Researcher: The target is a bacterial DUF985 domain-containing protein.

Target sequence: MDRKDFLIKTLELRKHPEGGYYKETYRSDDILSTPPARFNNDQRNISTAIYYLLGRNEQSKFHRIKSDEIWHHYEGDPIILYIMDTEGLRITKLGRVGNGMVPQVVIKHGCWFAAETTGTAGYAFVGCTVAPGFDFADFEIGEEIKLLQENPEFAAIIKRFS

Starting minibinder: MMSKAGKKIVKELQKLLKIVEKEFNGLRKFVEKSKLSKKDKKKIIMALFNAQNKIEHNIKRLIRAARKQ

Predicted complex (target, then binder):
């Protein structure tokens, strides 16, 4: 059994509709009863965390949430993160320290982001932490036409990850 | 030390977790085979994972409470 299949089976990861595999590993019991105004007075758990595994030739397509999300590289190939914020497109390589890579990346709330793997191991295994905790009400899938209208200067990347 | 009643409640709640996993797996498979657009399938499957996570979280909270009895 290769390492990717071992991780999926052993950690009981579930197939993700956007590509790859995940499992929620933590959801706080504590509730943030008065979250920031962008949450429209909806309550949130203080934080959530998942395992996330992305295979070769799989993508995490452009999406955004209303919470900050931190990616933590655990093992395998590096991940290339494409992050669109108010200052433009940032491209960051998440991986083992060295060669222009960092083991932890913060994605601020409201930023569109996408991801892919790069390298020869055939998988990347990471953790993702979200605060305030994840809720489907906050999840927004990037639509190509809308993204192109708002960010015409990044058309090539948008088309790759839409 | 966990009571006999506490041990039995924990066992039943662990059984409930397995049922939840089975039912949500079935729901996701049903959505995958539907006539919905690829985009709509992804949205609904994400919502089903989110709902499952919240339900499992609450069941695990109940298990922790039962173990303290």
């Amino acid at each position: 059994m290769d390492r990717k299949d071992f991780l999926i089976k052993t950690l009981e990861l579930r197939k993700h509709p956007e590509g790859g595999y995940y499992k929620e590993t933590y959801r706080s019991d504590d509730i943030l009863s008065t979250p920031p105004a962008r949450f429209n007075n909806d309550q949130r758990n203080i934080s959530t965390a998942i395992y996330y595994l992305l295979g070769r030739n799989e993508q995490s397509k452009f999406h955004r949430i209303k919470s900050d999300e931190i990616w933590h590289h655990y093992e395998g190939d590096p991940i290339i993160l494409y992050i669109m914020d108010t200052e433009g497109l940032r491209i960051t390589k998440l991986g083992r320290v060295g060669n222009g890579m960092v083991p932890q990346v913060v994605i601020k709330h409201g930023c569109w982001f996408a991801a892919e793997t790069t390298g020869t191991a055939g998988y990347a295994f990471v953790g993702c932490t979200v605060a305030p905790g994840f809720d489907f009400a906050d999840f927004e899938i990037g639509e190509e036409i809308k993204l192109l209208q708002e960010n015409p200067e990044f058309a090539a990347i948008i088309k790759r990850f839409s | 030390m966990m009571s006999k009643a506490g041990k039995k409640i924990v066992k039943e709640l662990q059984k409930l977790l397995k049922i939840v996993e089975k039912e949500f797996n079935g729901l996701r498979k049903f959505v995958e085979k539907s006539k919905l657009s690829k985009k709509d399938k992804k949205k609904i499957i994400m919502a089903l994972f989110n709902a499952q996570n919240k339900i499992e979280h609450n069941i695990k909270r109940l298990i922790r409470a039962a173990r303290k009895q």

Modeller: All structures and effects on binding here are computed predictions, not measurements.

Researcher: The first step is K42->I in the binder's second helix, where the lysine's contacts are unknown because the starting design has no reliable placement. Does predicted binding drop?

Modeller: No, it climbs sharply, making this the running best. I42 rests against target P17, E18 and I141, a largely nonpolar patch that probably suits a hydrophobic side chain better than a charged one.

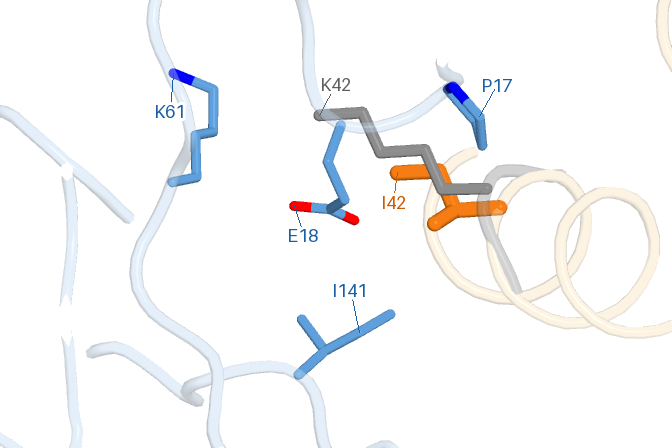
K42->I, with the old side chain gray, the new one orange, and target P17, E18, K61 and I141 blue. These views use one predicted model apiece and draw its polar contacts as dashes; only those that persist from model to model count as bonds in the text.

Researcher: Binder M46 touches target H16, P17, F136 and F139, while binder R61 forms a salt bridge with target D29. Would M46->R + R61->Y be preferred over the running best?

Modeller: No, the running best is predicted to bind far better. The variant has no dependable pose. Burying a charge among rings could be responsible, as could losing the bridge.

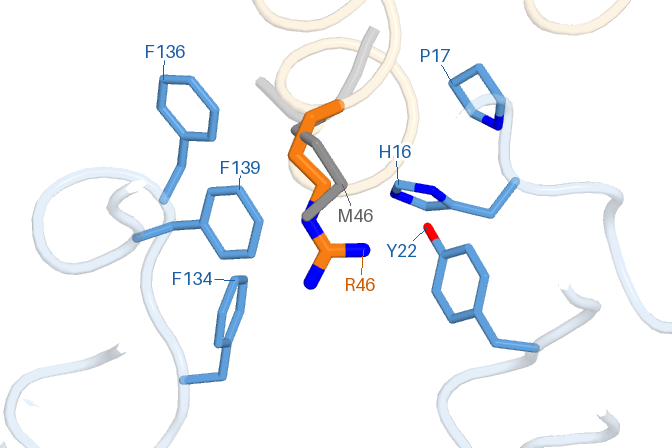
M46->R near target H16, P17, Y22, F134, F136 and F139.

Researcher: What does M46->F alone, among those same target rings, do to the strength of the complex?

Modeller: It weakens the modelled complex. F46 keeps those neighbours and adds target F134, but binder I42 leaves target P17. A rigid ring may fit less comfortably than flexible methionine.

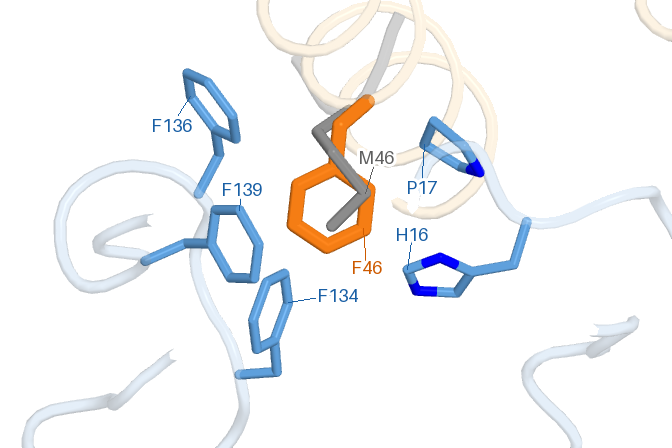
M46->F beside target H16, P17, F134, F136 and F139.

Researcher: Binder K38 has no lasting contact, and F49 lies against target R14, P17 and Y22. Does K38->R + F49->N weaken or strengthen the association?

Modeller: It strengthens the predicted association, and both edits join the running best. The binder shifts, with R38 bridging to target E18 and touching I141. N49 meets target R14 and hydrogen-bonds to Y22 and the K15 backbone, while binder K39 bonds to the target's F139 backbone. These polar links probably help, though the step cannot separate the edits.

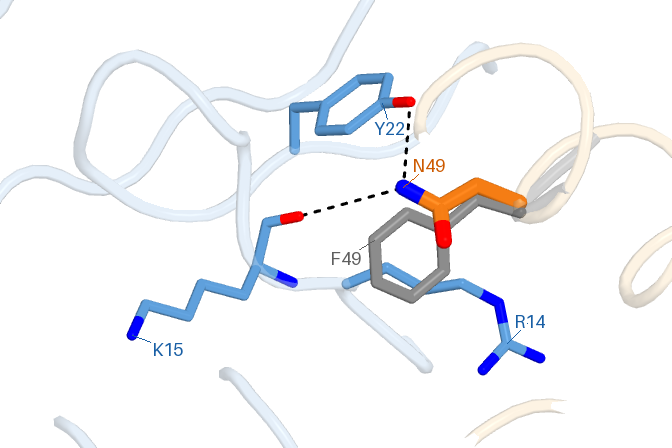
F49->N near target R14, K15 and Y22, with the old binder overlaid on the new pose.

Researcher: Binder K43 leans on target F136, and N49 makes those hydrogen bonds. With K43->R + N49->L, does binding drop?

Modeller: Yes, predicted binding drops. R43 only grazes target F136 and I141, while L49 meets target P17 and Y22. The binder moves and its R38 bridge breaks, perhaps because leucine cannot supply asparagine's hydrogen bonds.

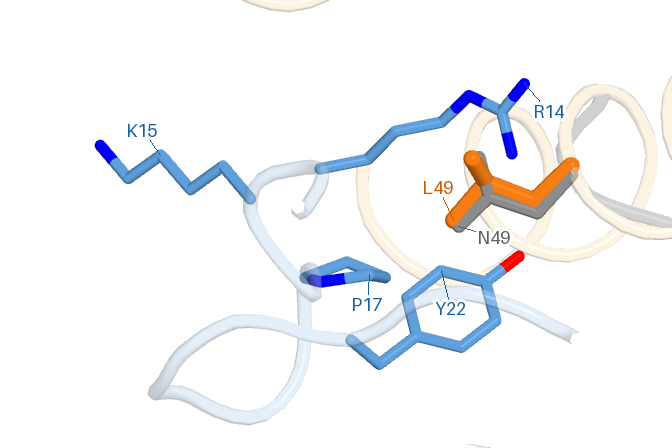
N49->L near target R14, K15, P17 and Y22, with the old binder overlaid on the new pose.

Researcher: Binder R67, near the second helix's end, has no consistent target partner. Would R67->E be preferred over the running best?

Modeller: No, neither is predicted to bind better, so R67 stays. Glutamate also finds no partner, which probably explains why reversing the charge matters little.

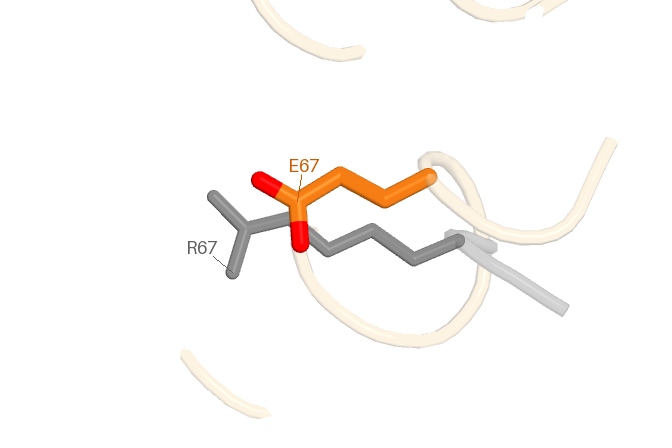
R67->E, with no target residue close enough to draw.

Researcher: What does N49->I alone do to the complex, given asparagine's bonds to target K15 and Y22?

Modeller: It weakens it in the prediction. I49 sits against target P17 and Y22, the pose shifts, and binder R38 again loses its bridge. This isolated edit suggests that hydrogen bonding at 49 aligns the helix better than nonpolar contact does.

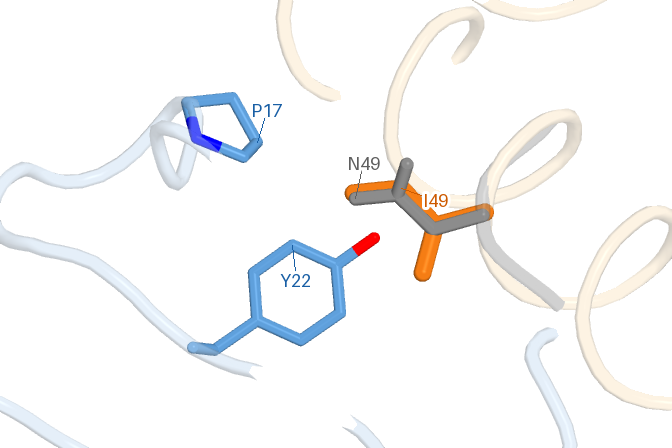
N49->I near target P17 and Y22, with the old binder overlaid on the new pose.

Researcher: Binder R38 contacts target E18 and I141, and binder Q52 hydrogen-bonds to target R14. Does R38->Y + Q52->D weaken or strengthen the association?

Modeller: It weakens the computed association. In a shifted pose, Y38 merely brushes target P17 and K61. D52 bridges to target R14, but binder E21 loses its own bridge there. The new pairing apparently cannot repay the lost ones.

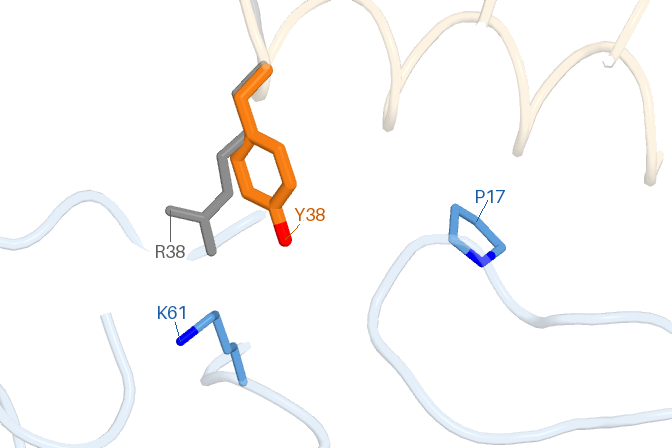
R38->Y near target P17 and K61, with the old binder overlaid on the new pose.

Researcher: Binder M46 now nestles among target P17, Y22, F134 and F136, while N49 bonds to target K15 and Y22. Judge M46->N + N49->D: does binding drop?

Modeller: Yes, predicted binding drops steeply. The binder moves, N46 touches target F136 and F139, and D49 keeps the bond to target Y22 but not K15. Asparagine is probably too short and polar for 46, and aspartate lacks the amide's hydrogen-bond donor; either could matter.

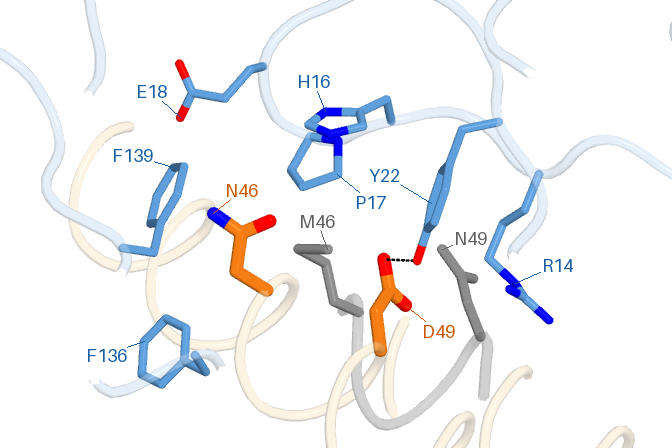
M46->N + N49->D amid target R14, P17, Y22, F136 and F139.

Researcher: Binder I42 contacts target P17, E18, F136, F139 and I141, and binder N53 hydrogen-bonds to target R14. Would I42->M + N53->E be preferred?

Modeller: No, the running best is expected to bind better. M42 keeps the same neighbours, while E53 trades target R14 for a bridge to target K23. The cost may lie in that trade or in losing isoleucine's compact shape.

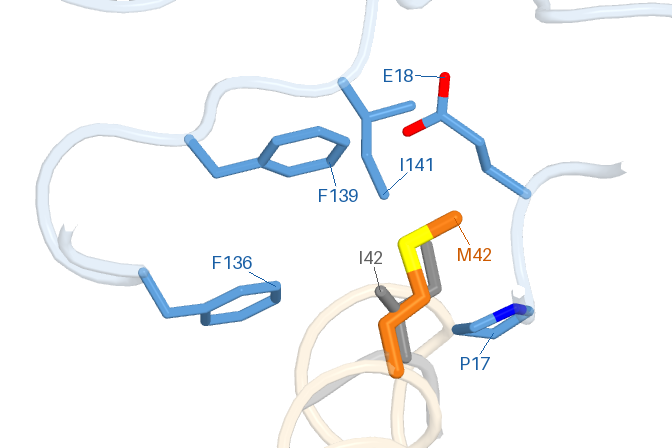
I42->M among target P17, E18, F136, F139 and I141.

Researcher: Binder K43 rests on target F136. What does K43->M do to the strength of the complex?

Modeller: Nothing notable is predicted, so K43 stays. Methionine touches the same ring, suggesting that this contact needs lysine's carbon chain more than its charge.

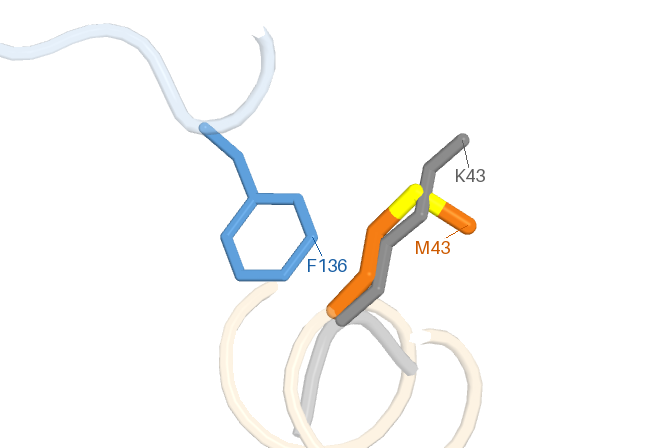
K43->M beside target F136.

Researcher: R28, in the binder's first helix, sits near the similarly charged target R14. Does R28->H weaken or strengthen the association?

Modeller: It weakens the modelled association. H28 has no persistent contact, the pose shifts, and binder R38 loses target E18 and I141. Removing a repulsion should help, so the local contacts don't explain this.

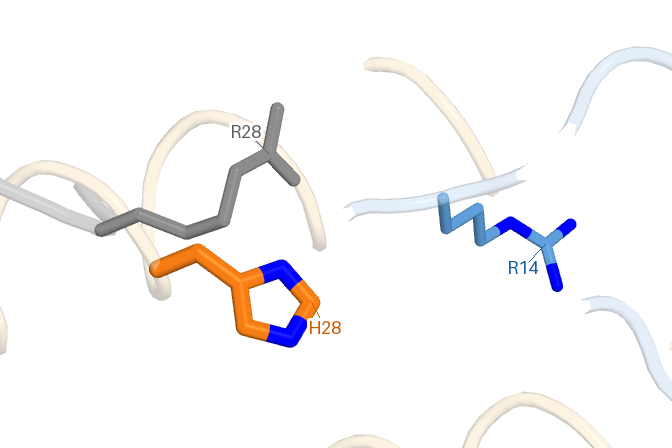
R28->H near target R14.

Researcher: Binder I42 and M46 together cover the target patch around P17 and F136. With I42->K + M46->K, does binding drop?

Modeller: Yes, predicted binding falls heavily, leaving no reliable placement. Both lysines would presumably have to shed water to enter mostly nonpolar surroundings.

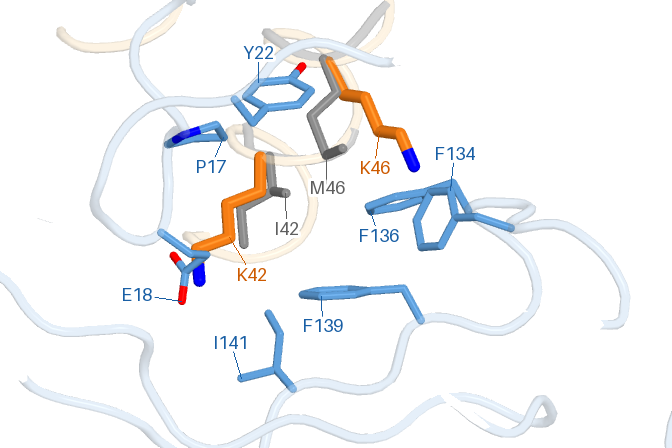
I42->K + M46->K overlaid on the earlier pose, near target P17, E18, Y22, F134, F136, F139 and I141.

Researcher: Binder R38 pairs with target E18 and lies against I141. Would R38->L be preferred over the running best?

Modeller: No, the running best binds better in the prediction. Leucine retains target I141 but cannot bridge to E18, and binder Q52 loses its bond to target R14. Arginine's charged tip therefore seems useful.

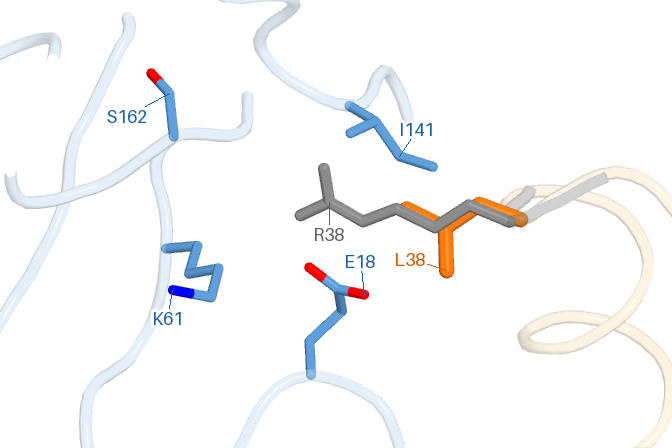
R38->L near target E18, K61, I141 and S162.

Researcher: Binder E12, in the first helix, has no stable contact. Binder K39 touches target F136 and I141 and bonds to the F139 backbone. What does E12->L + K39->R do to the complex?

Modeller: It strengthens the predicted complex, and both edits enter the running best. R39 keeps those contacts and adds a hydrogen bond to the target's F136 backbone, while binder M46 regains target H16. Arginine's broad tip plausibly helps, though L12, still without a partner, could contribute indirectly.

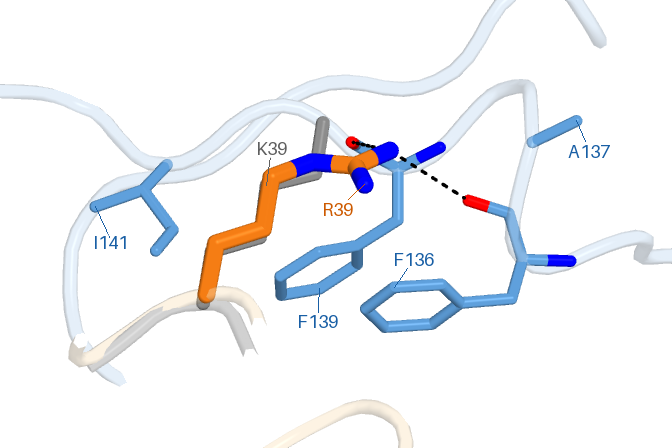
K39->R beside target F136, A137, F139 and I141.

Researcher: Binder I42 still sits among target P17, E18, F136, F139 and I141. Does I42->F weaken or strengthen the association?

Modeller: It greatly weakens the computed association. F42 gains target H16 but loses I141, and binder M46 parts from target F134 and F136. The bulky ring probably crowds its neighbours out of place.

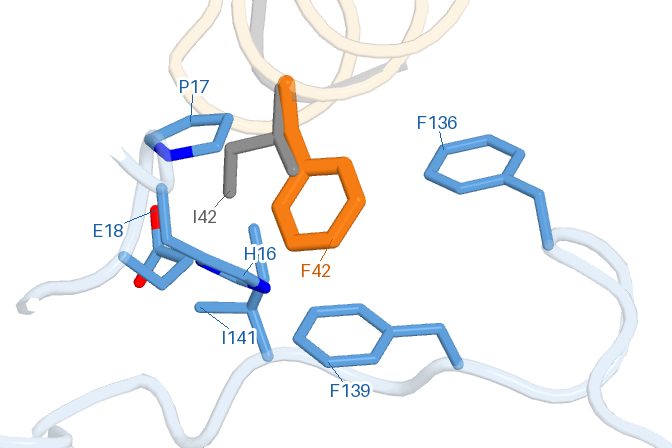
I42->F among target H16, P17, E18, F136, F139 and I141.

Researcher: Binder R39 bonds to the target backbone at F136 and F139, and binder K43 touches that same F136. Judge R39->W + K43->R: does binding drop?

Modeller: Yes, it is predicted to drop. R43 still touches target F136. W39 contacts target F136 and I141 but keeps only the F139 backbone bond. The missing bond may be the cause, although R43 is never tested alone.

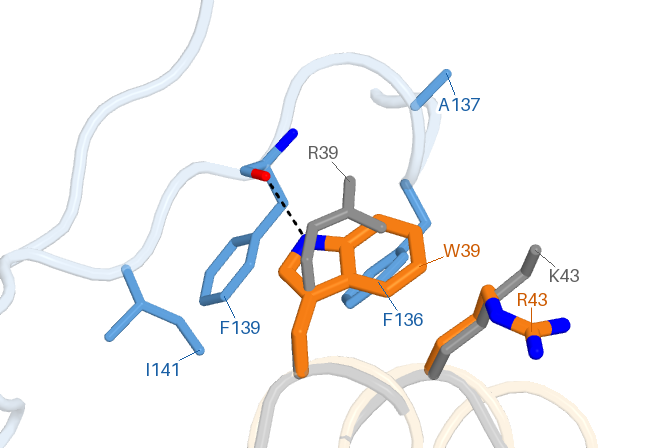
R39->W + K43->R beside target F136, A137, F139 and I141.

Researcher: Which design is best overall?

Modeller: The one carrying E12->L + K38->R + K39->R + K42->I + F49->N. It has a confidently modelled interface and is predicted to bind far better than the start.

Final sequence: MMSKAGKKIVKLLQKLLKIVEKEFNGLRKFVEKSKLSRRDKIKIIMALNNAQNKIEHNIKRLIRAARKQ

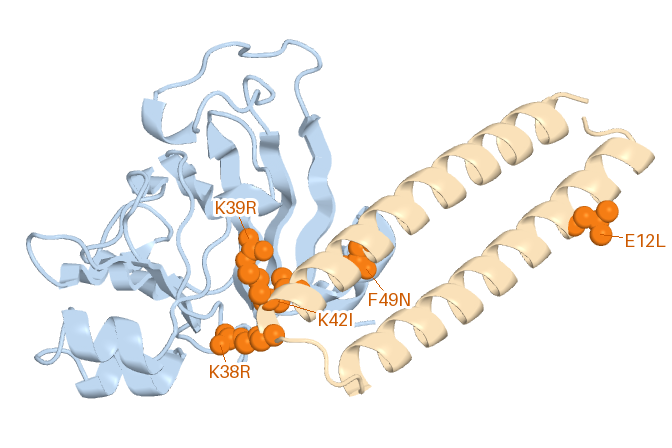
The final complex, with the target pale blue, the binder pale orange, and side chains that differ from the start as orange spheres.

Researcher: What does this target want from a binder?

Modeller: The predictions favor a helix with a closely fitted hydrophobic centre: isoleucine at 42 and methionine at 46, covering the target patch around P17 and F136. At one end they favor binder R38 for target E18, and binder R39 for the target backbone at F136 and F139. At the other they favor the neutral amide of N49 bonding to target Y22, while binder E21, Q52, N53 and E56 surround target R14.

They disfavor phenylalanine at binder 42 or 46, combinations putting charged or polar residues there, hydrophobic replacements at 38 or 49, and histidine at 28. Methionine at 43 and glutamate at 67 are tolerated but bring no predicted gain.